The target is a DUF3859 domain-containing protein from unclassified Parabacteroides.

Target sequence: MPKIAPVFSIKSYGLYTAWDRGSKDLPKIIKHTLDIPAELGVEFGFILSVKKGKGEILEYCIDHPPFCDEDGKVMPPFVGTYFVNSNDFEFFLGDTIWEPADDKRGTWTLVVSYKGKEVARKCFNIF

Starting nanobody binder, numbered sequentially along the chain: QVQLVESGGGLVQAGGSLRLSCAASGSISRIDSMGWYRQAPGKQRELVAAIYQDGTAIYADSVKGRFTISRDNAKNTVYLQMNSLKPGDTAVYYCNLNGRGKRSRYTYWGQGTQVTVSS

In silico complex, binder last:
Amino acid sequence: MPKIAPVFSIKSYGLYTAWDRGSKDLPKIIKHTLDIPAELGVEFGFILSVKKGKGEILEYCIDHPPFCDEDGKVMPPFVGTYFVNSNDFEFFLGDTIWEPADDKRGTWTLVVSYKGKEVARKCFNIF
Amino acid sequence: QVQLVESGGGLVQAGGSLRLSCAASGSISRIDSMGWYRQAPGKQRELVAAIYQDGTAIYADSVKGRFTISRDNAKNTVYLQMNSLKPGDTAVYYCNLNGRGKRSRYTYWGQGTQVTVSS
Repeated sequence: MPKIAPVFSIKSYGLYTAWDRGSKDLPKIIKHTLDIPAELGVEFGFILSVKKGKGEILEYCIDHPPFCDEDGKVMPPFVGTYFVNSNDFEFFLGDTIWEPADDKRGTWTLVVSYKGKEVARKCFNIF
Repeated sequence: QVQLVESGGGLVQAGGSLRLSCAASGSISRIDSMGWYRQAPGKQRELVAAIYQDGTAIYADSVKGRFTISRDNAKNTVYLQMNSLKPGDTAVYYCNLNGRGKRSRYTYWGQGTQVTVSS
């Protein structure tokens, strides 16, 4: 009967090992930092720990510098969801720097929300 | 680049059914998730349903039991079967794709398809 509210915490943030997003394994933390080099292949973001949230839906948003798609239109923020499939759940929110690296420089704001309320945020500076 | 082509919207009486389709084409290496959002006049865009790489499907509470999301991996197409439609389901429905290609991450949106449920 009582539904205990999920507990959210950022487990790690910064630079990570290269990650296959189809893999069950999360990337491993290399360095805790908010300052990310604008180099191809650099993986950055944070790992969010979610306790007691089995069955819940999280929403994420990655707001990024105004780089363009191949049609010259500014790309919108990256938006999606994660399904929490256990009561001891971890998930990585982040990105890998891709070409051209230069237009990725600037502020990247990564936000996770639950039922319309922000539960995690990190702002990275890609330099 | 990825293009999303939506179809299947229209006008339907309450209690009726519609099936939305969204086909993804272009340079797609891996799709992490595809899904549907909707936006009614004067409201914010909201999640309706999503399906993940592993086949897991999720639904907003307001549509559970009435809507079913499915996919055809061979065609990179996601479907939304909408049964027992209510006037409150009236909205523009947008296809969403999150995935990987030569770029690290991308999110694409379709242009939307109107669903109107008359009483």

All structures and outcomes here are computed rather than measured, with effects on binding inferred from models of the complex.

Trial 1. What does Thr56Ile + Ser104Arg + Tyr106Lys do to the starting binder?

Result: It is expected to hurt. The substitutions add a branched hydrocarbon side chain to CDR2 and positive charge to CDR3. Neither design settles into a reliable pose, so contacts cannot explain the decline. The starting design remains the reference.

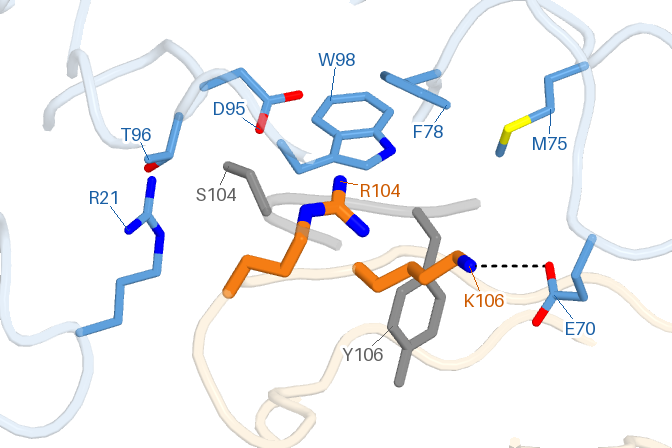
Ser104Arg and Tyr106Lys near target Arg21, Phe78, Asp95 and Trp98, with old side chains gray, new ones orange and target residues blue. Only one of the repeated predictions is pictured each time, with dashes for its possible hydrogen bonds; the text follows the consensus of the predictions, so the two can differ.

Trial 2. How does the binder fare with Thr56Ile + Arg100Tyr + Thr107Gln?

Result: This combination is expected to help, and a credible pose emerges. In CDR2, Ile56 rests against target Phe83, a natural hydrophobic pairing. In CDR3, Tyr100 lies against target Arg21, where the former arginine would have brought a like charge. Gln107 touches target Phe78 and hydrogen-bonds to the backbone of target Val79. Any of these could contribute, and all are carried into the new reference.

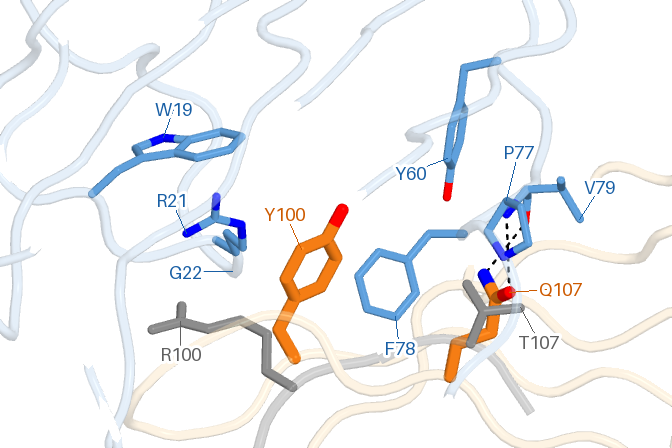
Thr107Gln and Arg100Tyr near target Arg21, Phe78 and Val79.

Trial 3. What follows from Arg103Tyr in CDR3?

Result: Predicted binding is essentially unchanged. Arg103 only grazes target Thr96 and Trp98, whereas the tyrosine leans on target Trp19 and makes backbone hydrogen bonds to target Arg21 and Thr96. Binder Tyr100 also reaches target Gly22. The added contacts bring no clear gain, and the reference keeps arginine.

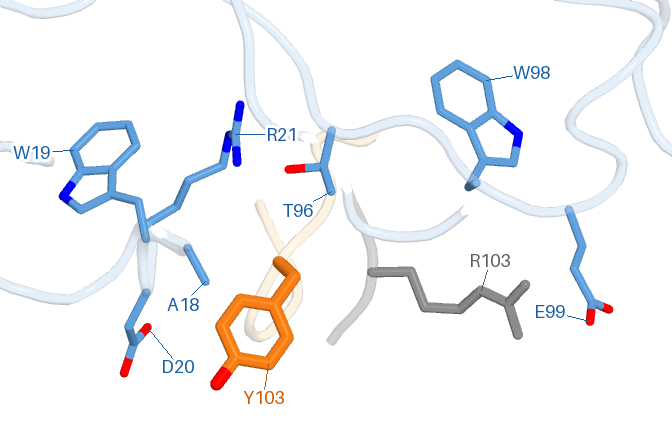
Arg103Tyr near target Trp19, Arg21, Thr96 and Trp98.

Trial 4. What is the effect of Tyr100Gln + Arg105Tyr + Gln107Leu, all in CDR3?

Result: The set is expected to hurt badly, and no dependable pose remains. In the reference, Arg105 forms a salt bridge with target Asp95, hydrogen-bonds to target Tyr60 and the Gly94 backbone, and lies against target Phe78. Tyrosine cannot supply that charge. Leu107 has no side-chain group to bond with target Val79, and position 100 loses the ring that meets target Arg21. The blame cannot be apportioned, and the reference stands.

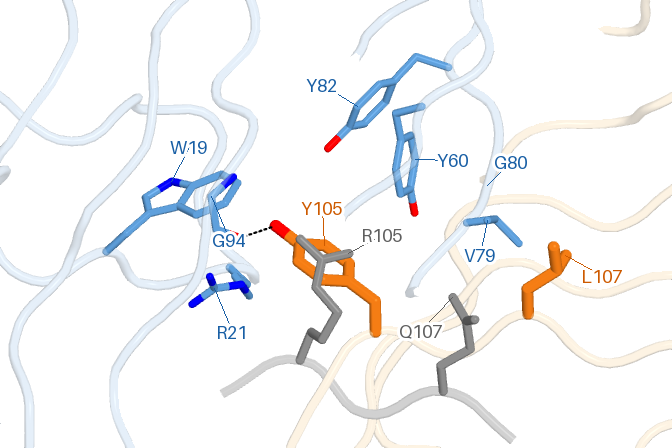
Arg105Tyr and Gln107Leu near target Tyr60, Val79 and Gly94.

Trial 5. How does Ala57Lys + Ser104Arg compare with the reference?

Result: The pair is expected to help greatly. Position 57 in CDR2 has no lasting target contact with either side chain. Position 104 in CDR3 touches target Trp98 both before and after, and binder Tyr100 gains contact with target Gly22. Arginine can lay its long, charged side chain across a tryptophan ring, which may suit this spot, but the contacts hardly explain so large a gain. Both substitutions enter the reference.

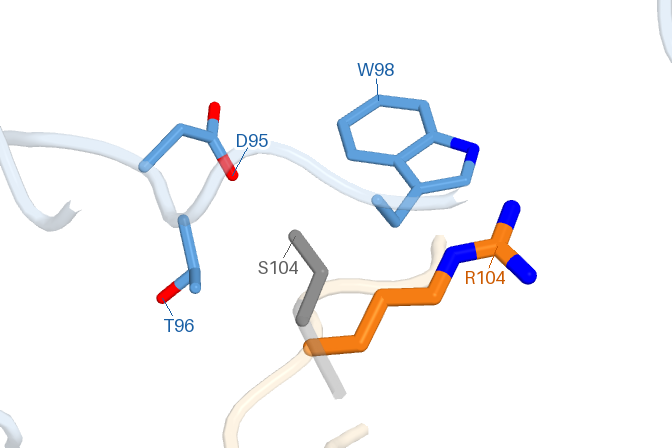
Ser104Arg near target Asp95, Thr96 and Trp98.

Trial 6. What happens with Arg30Glu + Ile56Val + Arg103Lys?

Result: Together they are expected to hurt. Reversing the charge at CDR1 position 30 removes a salt bridge with target Asp20. Val56 still meets target Phe83, while Lys103 keeps the backbone bond to target Thr96 but leaves target Ala18. Binder Arg105 gains packing against target Tyr60 yet loses its salt bridge with target Asp95. The lost charge pairs plausibly explain the decline, and the reference is retained.

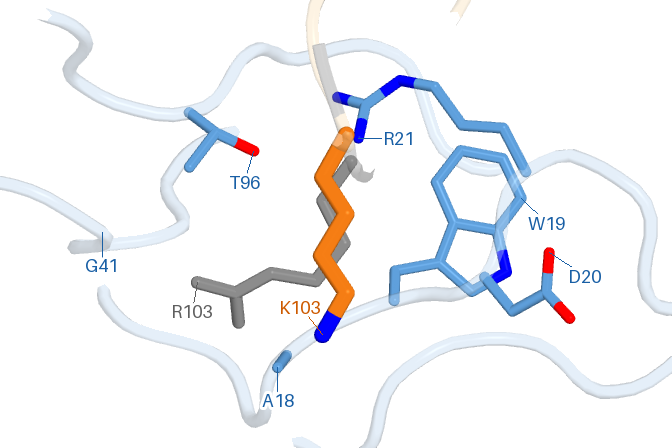
Arg103Lys near target Ala18, Asp20 and Thr96.

Trial 7. Where does Ile58Gln + Arg103Thr + Arg105Trp leave the design?

Result: It is expected to hurt severely, with the pose now uncertain. Ile58 in CDR2 normally nestles against target Ile57 and Thr81, a surface probably less suited to polar glutamine. Threonine shortens the side chain that touches target Ala18, and bulky, neutral Trp105 cannot form a salt bridge with target Asp95. None of these is kept.

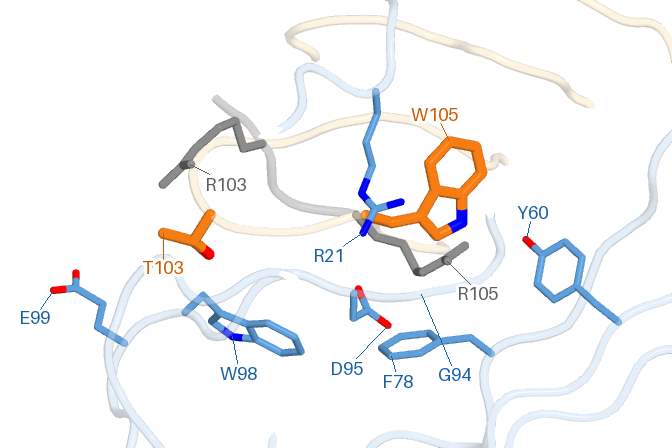
Arg105Trp and Arg103Thr, laid onto the earlier design's pose, near target Tyr60, Phe78 and Asp95.

Trial 8. What comes of Ile56Asp + Arg105Gly?

Result: These are expected to hurt a great deal, and the model no longer places the binder reliably. Aspartate puts a charge where isoleucine meets the nonpolar ring of target Phe83. Glycine removes the entire side chain that reaches target Tyr60, Phe78, Gly94 and Asp95. Either change could be responsible, and the reference stays.

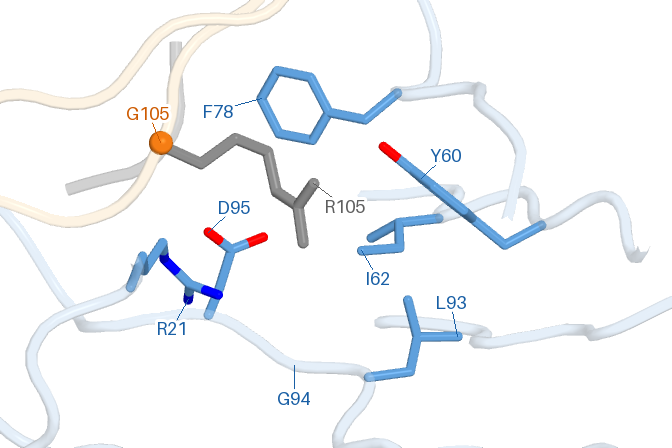
Arg105Gly, laid onto the earlier design's pose, near target Tyr60, Phe78, Gly94 and Asp95.

Trial 9. What does Lys102Gly in CDR3 do?

Result: This single substitution is expected to help. Lys102 has no persistent target contact, but Gly102 makes a backbone-to-backbone hydrogen bond with target Arg21. Next door, binder Arg103 gains a salt bridge with target Glu43. Glycine permits backbone angles that other residues disfavor, so it may let the loop fit the target more closely. This design becomes the reference.

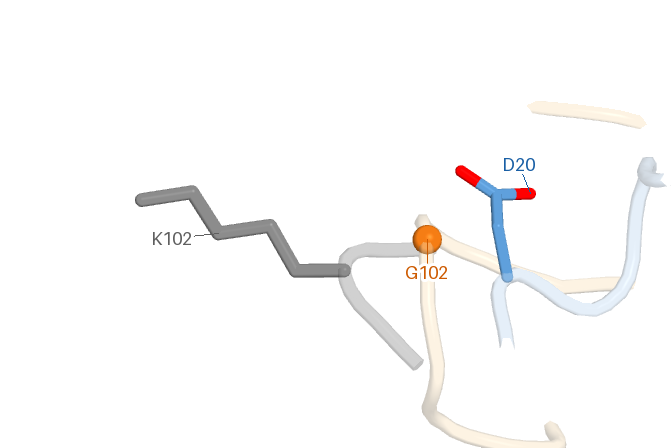
Lys102Gly near target Asp20.

Trial 10. How does Ser33Thr + Gln53Ser + Tyr106Ala turn out?

Result: The trio is expected to hurt. These positions, in CDR1, CDR2 and CDR3 respectively, make no consistent target contact before or after. Elsewhere, binder Arg103 loses its packing against target Trp19 and Gly41, although it gains a backbone bond to target Arg21 and binder Asn98 bonds to the target Val79 backbone. An indirect effect on loop shape is possible. The reference is unchanged.

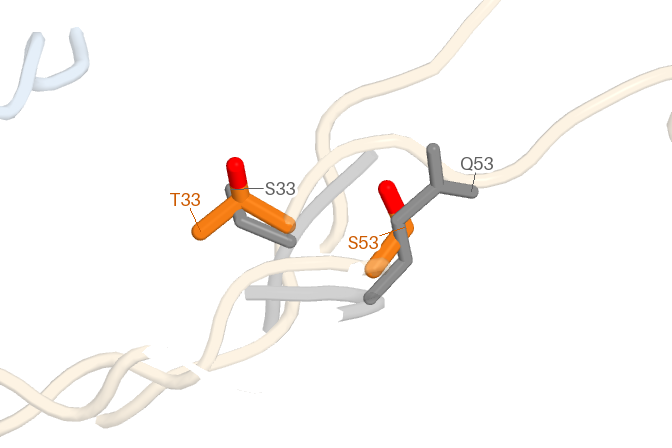
Ser33Thr and Gln53Ser, with no target residue close enough to be drawn.

Trial 11. What is the outcome of Tyr100Asp + Gly102Thr + Arg103Trp?

Result: Expect this set to hurt predicted binding substantially. Asp100 still touches target Arg21 but leaves Gly22. Thr102 contacts target Asp20 and gives up the backbone bond to target Arg21. Trp103 makes its own backbone bond there, but loses target Trp19, Gly41 and the Glu43 salt bridge. Binder Arg105 also loses its salt bridge with target Asp95. New contacts apparently fail to offset these losses, so the reference holds.

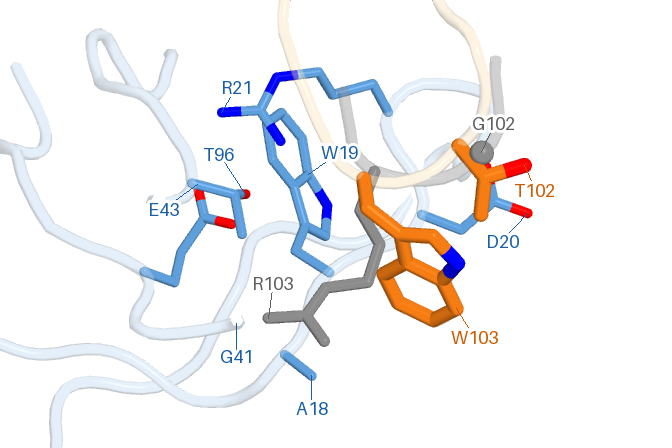
Arg103Trp and Gly102Thr near target Asp20, Arg21, Gly41 and Glu43.

Trial 12. What about Ile31Val + Arg105Ile?

Result: The pair is expected to hurt sharply, leaving no trustworthy pose. Ile31 in CDR1 has no regular target contact, and valine is a conservative replacement. The likelier cause is Ile105, whose hydrocarbon side chain cannot bond to target Tyr60, Gly94 or Asp95. Neither is adopted.

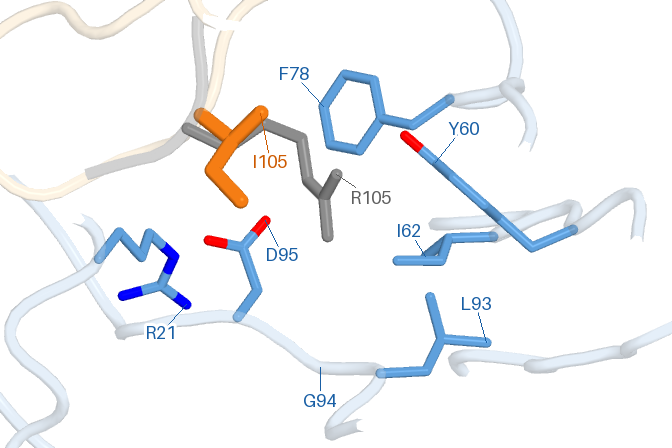
Arg105Ile near target Tyr60, Gly94 and Asp95.

Trial 13. How does the design respond to Tyr52Arg + Gly102Ala + Arg103Tyr?

Result: The combination is expected to hurt heavily. Tyr52 in CDR2 hydrogen-bonds along the target strand from Thr81 to Phe83, while Arg52 retains only the packing against target Phe83. Ala102 merely brushes target Asp20 and lacks the bond to target Arg21. Tyr103 loses target Gly41 and the Glu43 salt bridge. That salt bridge was absent from the reference in trial 3, so tyrosine may cost more now. The reference remains.

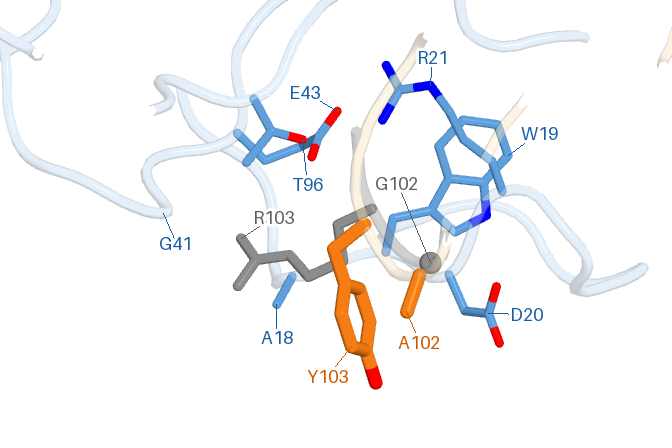
Arg103Tyr and Gly102Ala near target Asp20, Arg21, Gly41 and Glu43.

Trial 14. What does Ile58Val + Arg105Leu bring?

Result: It is expected to hurt greatly, although a pose survives. Val58 keeps target Ile57 and trades target Thr81 for Phe83. Leu105 touches only target Arg21, losing the links to target Tyr60, Phe78, Gly94 and Asp95. Removing the like charge beside target Arg21 appears to be poor compensation. The reference keeps both residues.

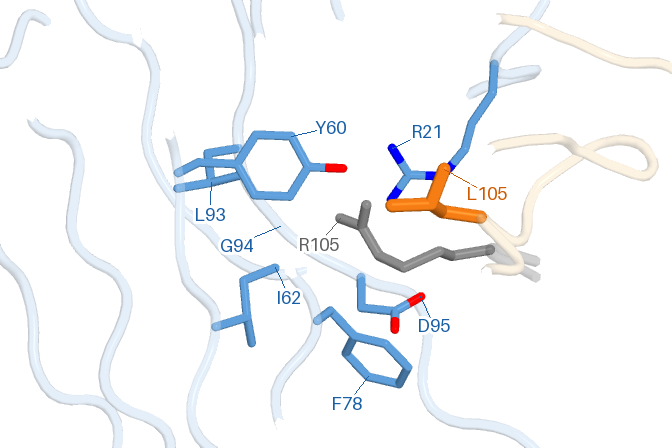
Arg105Leu near target Arg21, Tyr60, Phe78 and Asp95.

Trial 15. How does Ile58Thr + Arg103Tyr + Gln107Val perform?

Result: Once again, the changes are expected to hurt badly. Thr58 shifts from target Thr81 to Phe83, and binder Tyr52 loses its bond to the target Thr81 backbone. Tyr103 touches target Ala18 and Thr96 but forfeits arginine's hydrogen bonds and salt bridge. Val107 still meets target Phe78 without bonding to target Val79. Packing alone seems insufficient, and the reference is kept.

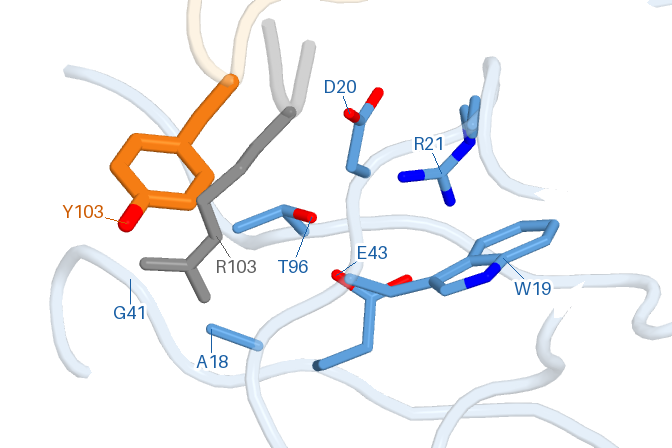
Arg103Tyr near target Ala18, Gly41, Glu43 and Thr96.

Trial 16. What results from Tyr52Glu + Ile58Phe + Arg104Gln?

Result: This set is expected to hurt. Glu52 only skims target Thr81 and Phe83, without tyrosine's hydrogen bonds. Phe58 keeps target Ile57, but both it and binder Leu47 lose target Thr81. Gln104 makes just glancing contact with target Trp98 and Arg21. A looser fit on both CDRs is a plausible cause, and the reference stands.

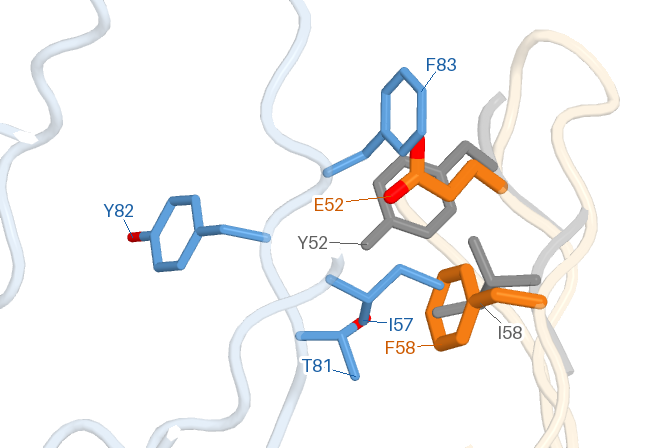
Tyr52Glu and Ile58Phe near target Ile57, Thr81 and Phe83.

Trial 17. What is predicted for Arg30Ile + Gln53Ser + Arg105Ile?

Result: The substitutions are expected to hurt severely, and the pose becomes unreliable. Neither Arg30 nor Gln53 holds a stable target contact in the current reference. Suspicion therefore falls on losing Arg105 and its bonds to target Tyr60, Gly94 and Asp95, though that change is not isolated. The reference is unchanged.

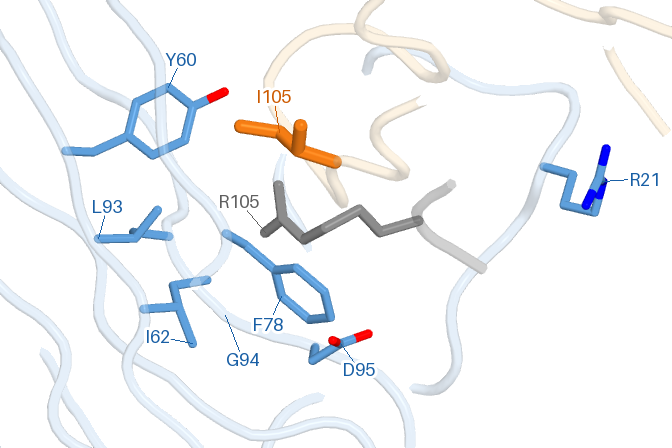
Arg105Ile near target Tyr60, Phe78, Gly94 and Asp95.

The best design is the reference from trial 9, carrying Thr56Ile + Ala57Lys + Arg100Tyr + Lys102Gly + Ser104Arg + Thr107Gln. It has a confidently modelled interface and is predicted to bind far better than the start.

Final binder sequence: QVQLVESGGGLVQAGGSLRLSCAASGSISRIDSMGWYRQAPGKQRELVAAIYQDGIKIYADSVKGRFTISRDNAKNTVYLQMNSLKPGDTAVYYCNLNGYGGRRRYQYWGQGTQVTVSS

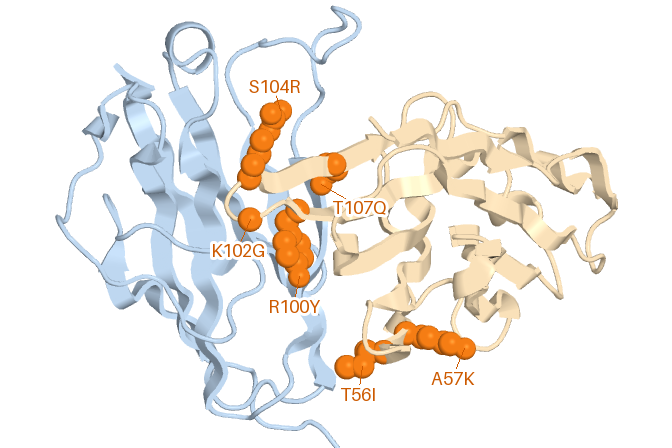
The whole final complex, with the target pale blue, the binder pale orange and side chains that differ from the start shown as orange spheres.

The predictions favor a binder that covers the target strand from Phe78 to Phe83 while CDR3 engages nearby loops and acidic residues. Along that strand, they favor tyrosine at binder position 52 for hydrogen bonding, isoleucine at 56 and 58 for packing, and glutamine at 107 to reach the target Val79 backbone. Framework Tyr37 and Trp109 cover target Val79, and framework Leu47 meets target Thr81.

Within CDR3, the models favor an aromatic residue at 100 against target Arg21, glycine at 102 for a close backbone fit, and arginines at 103, 104 and 105, facing target Glu43, Trp98 and Asp95 respectively. Only glycine's benefit is shown in isolation, but every design lacking Arg105 fares far worse. The predictions argue against replacing that arginine, adding a side chain at 102, putting acidic residues against target Phe83, or trading the interface's hydrogen bonds and salt bridges for hydrophobic bulk.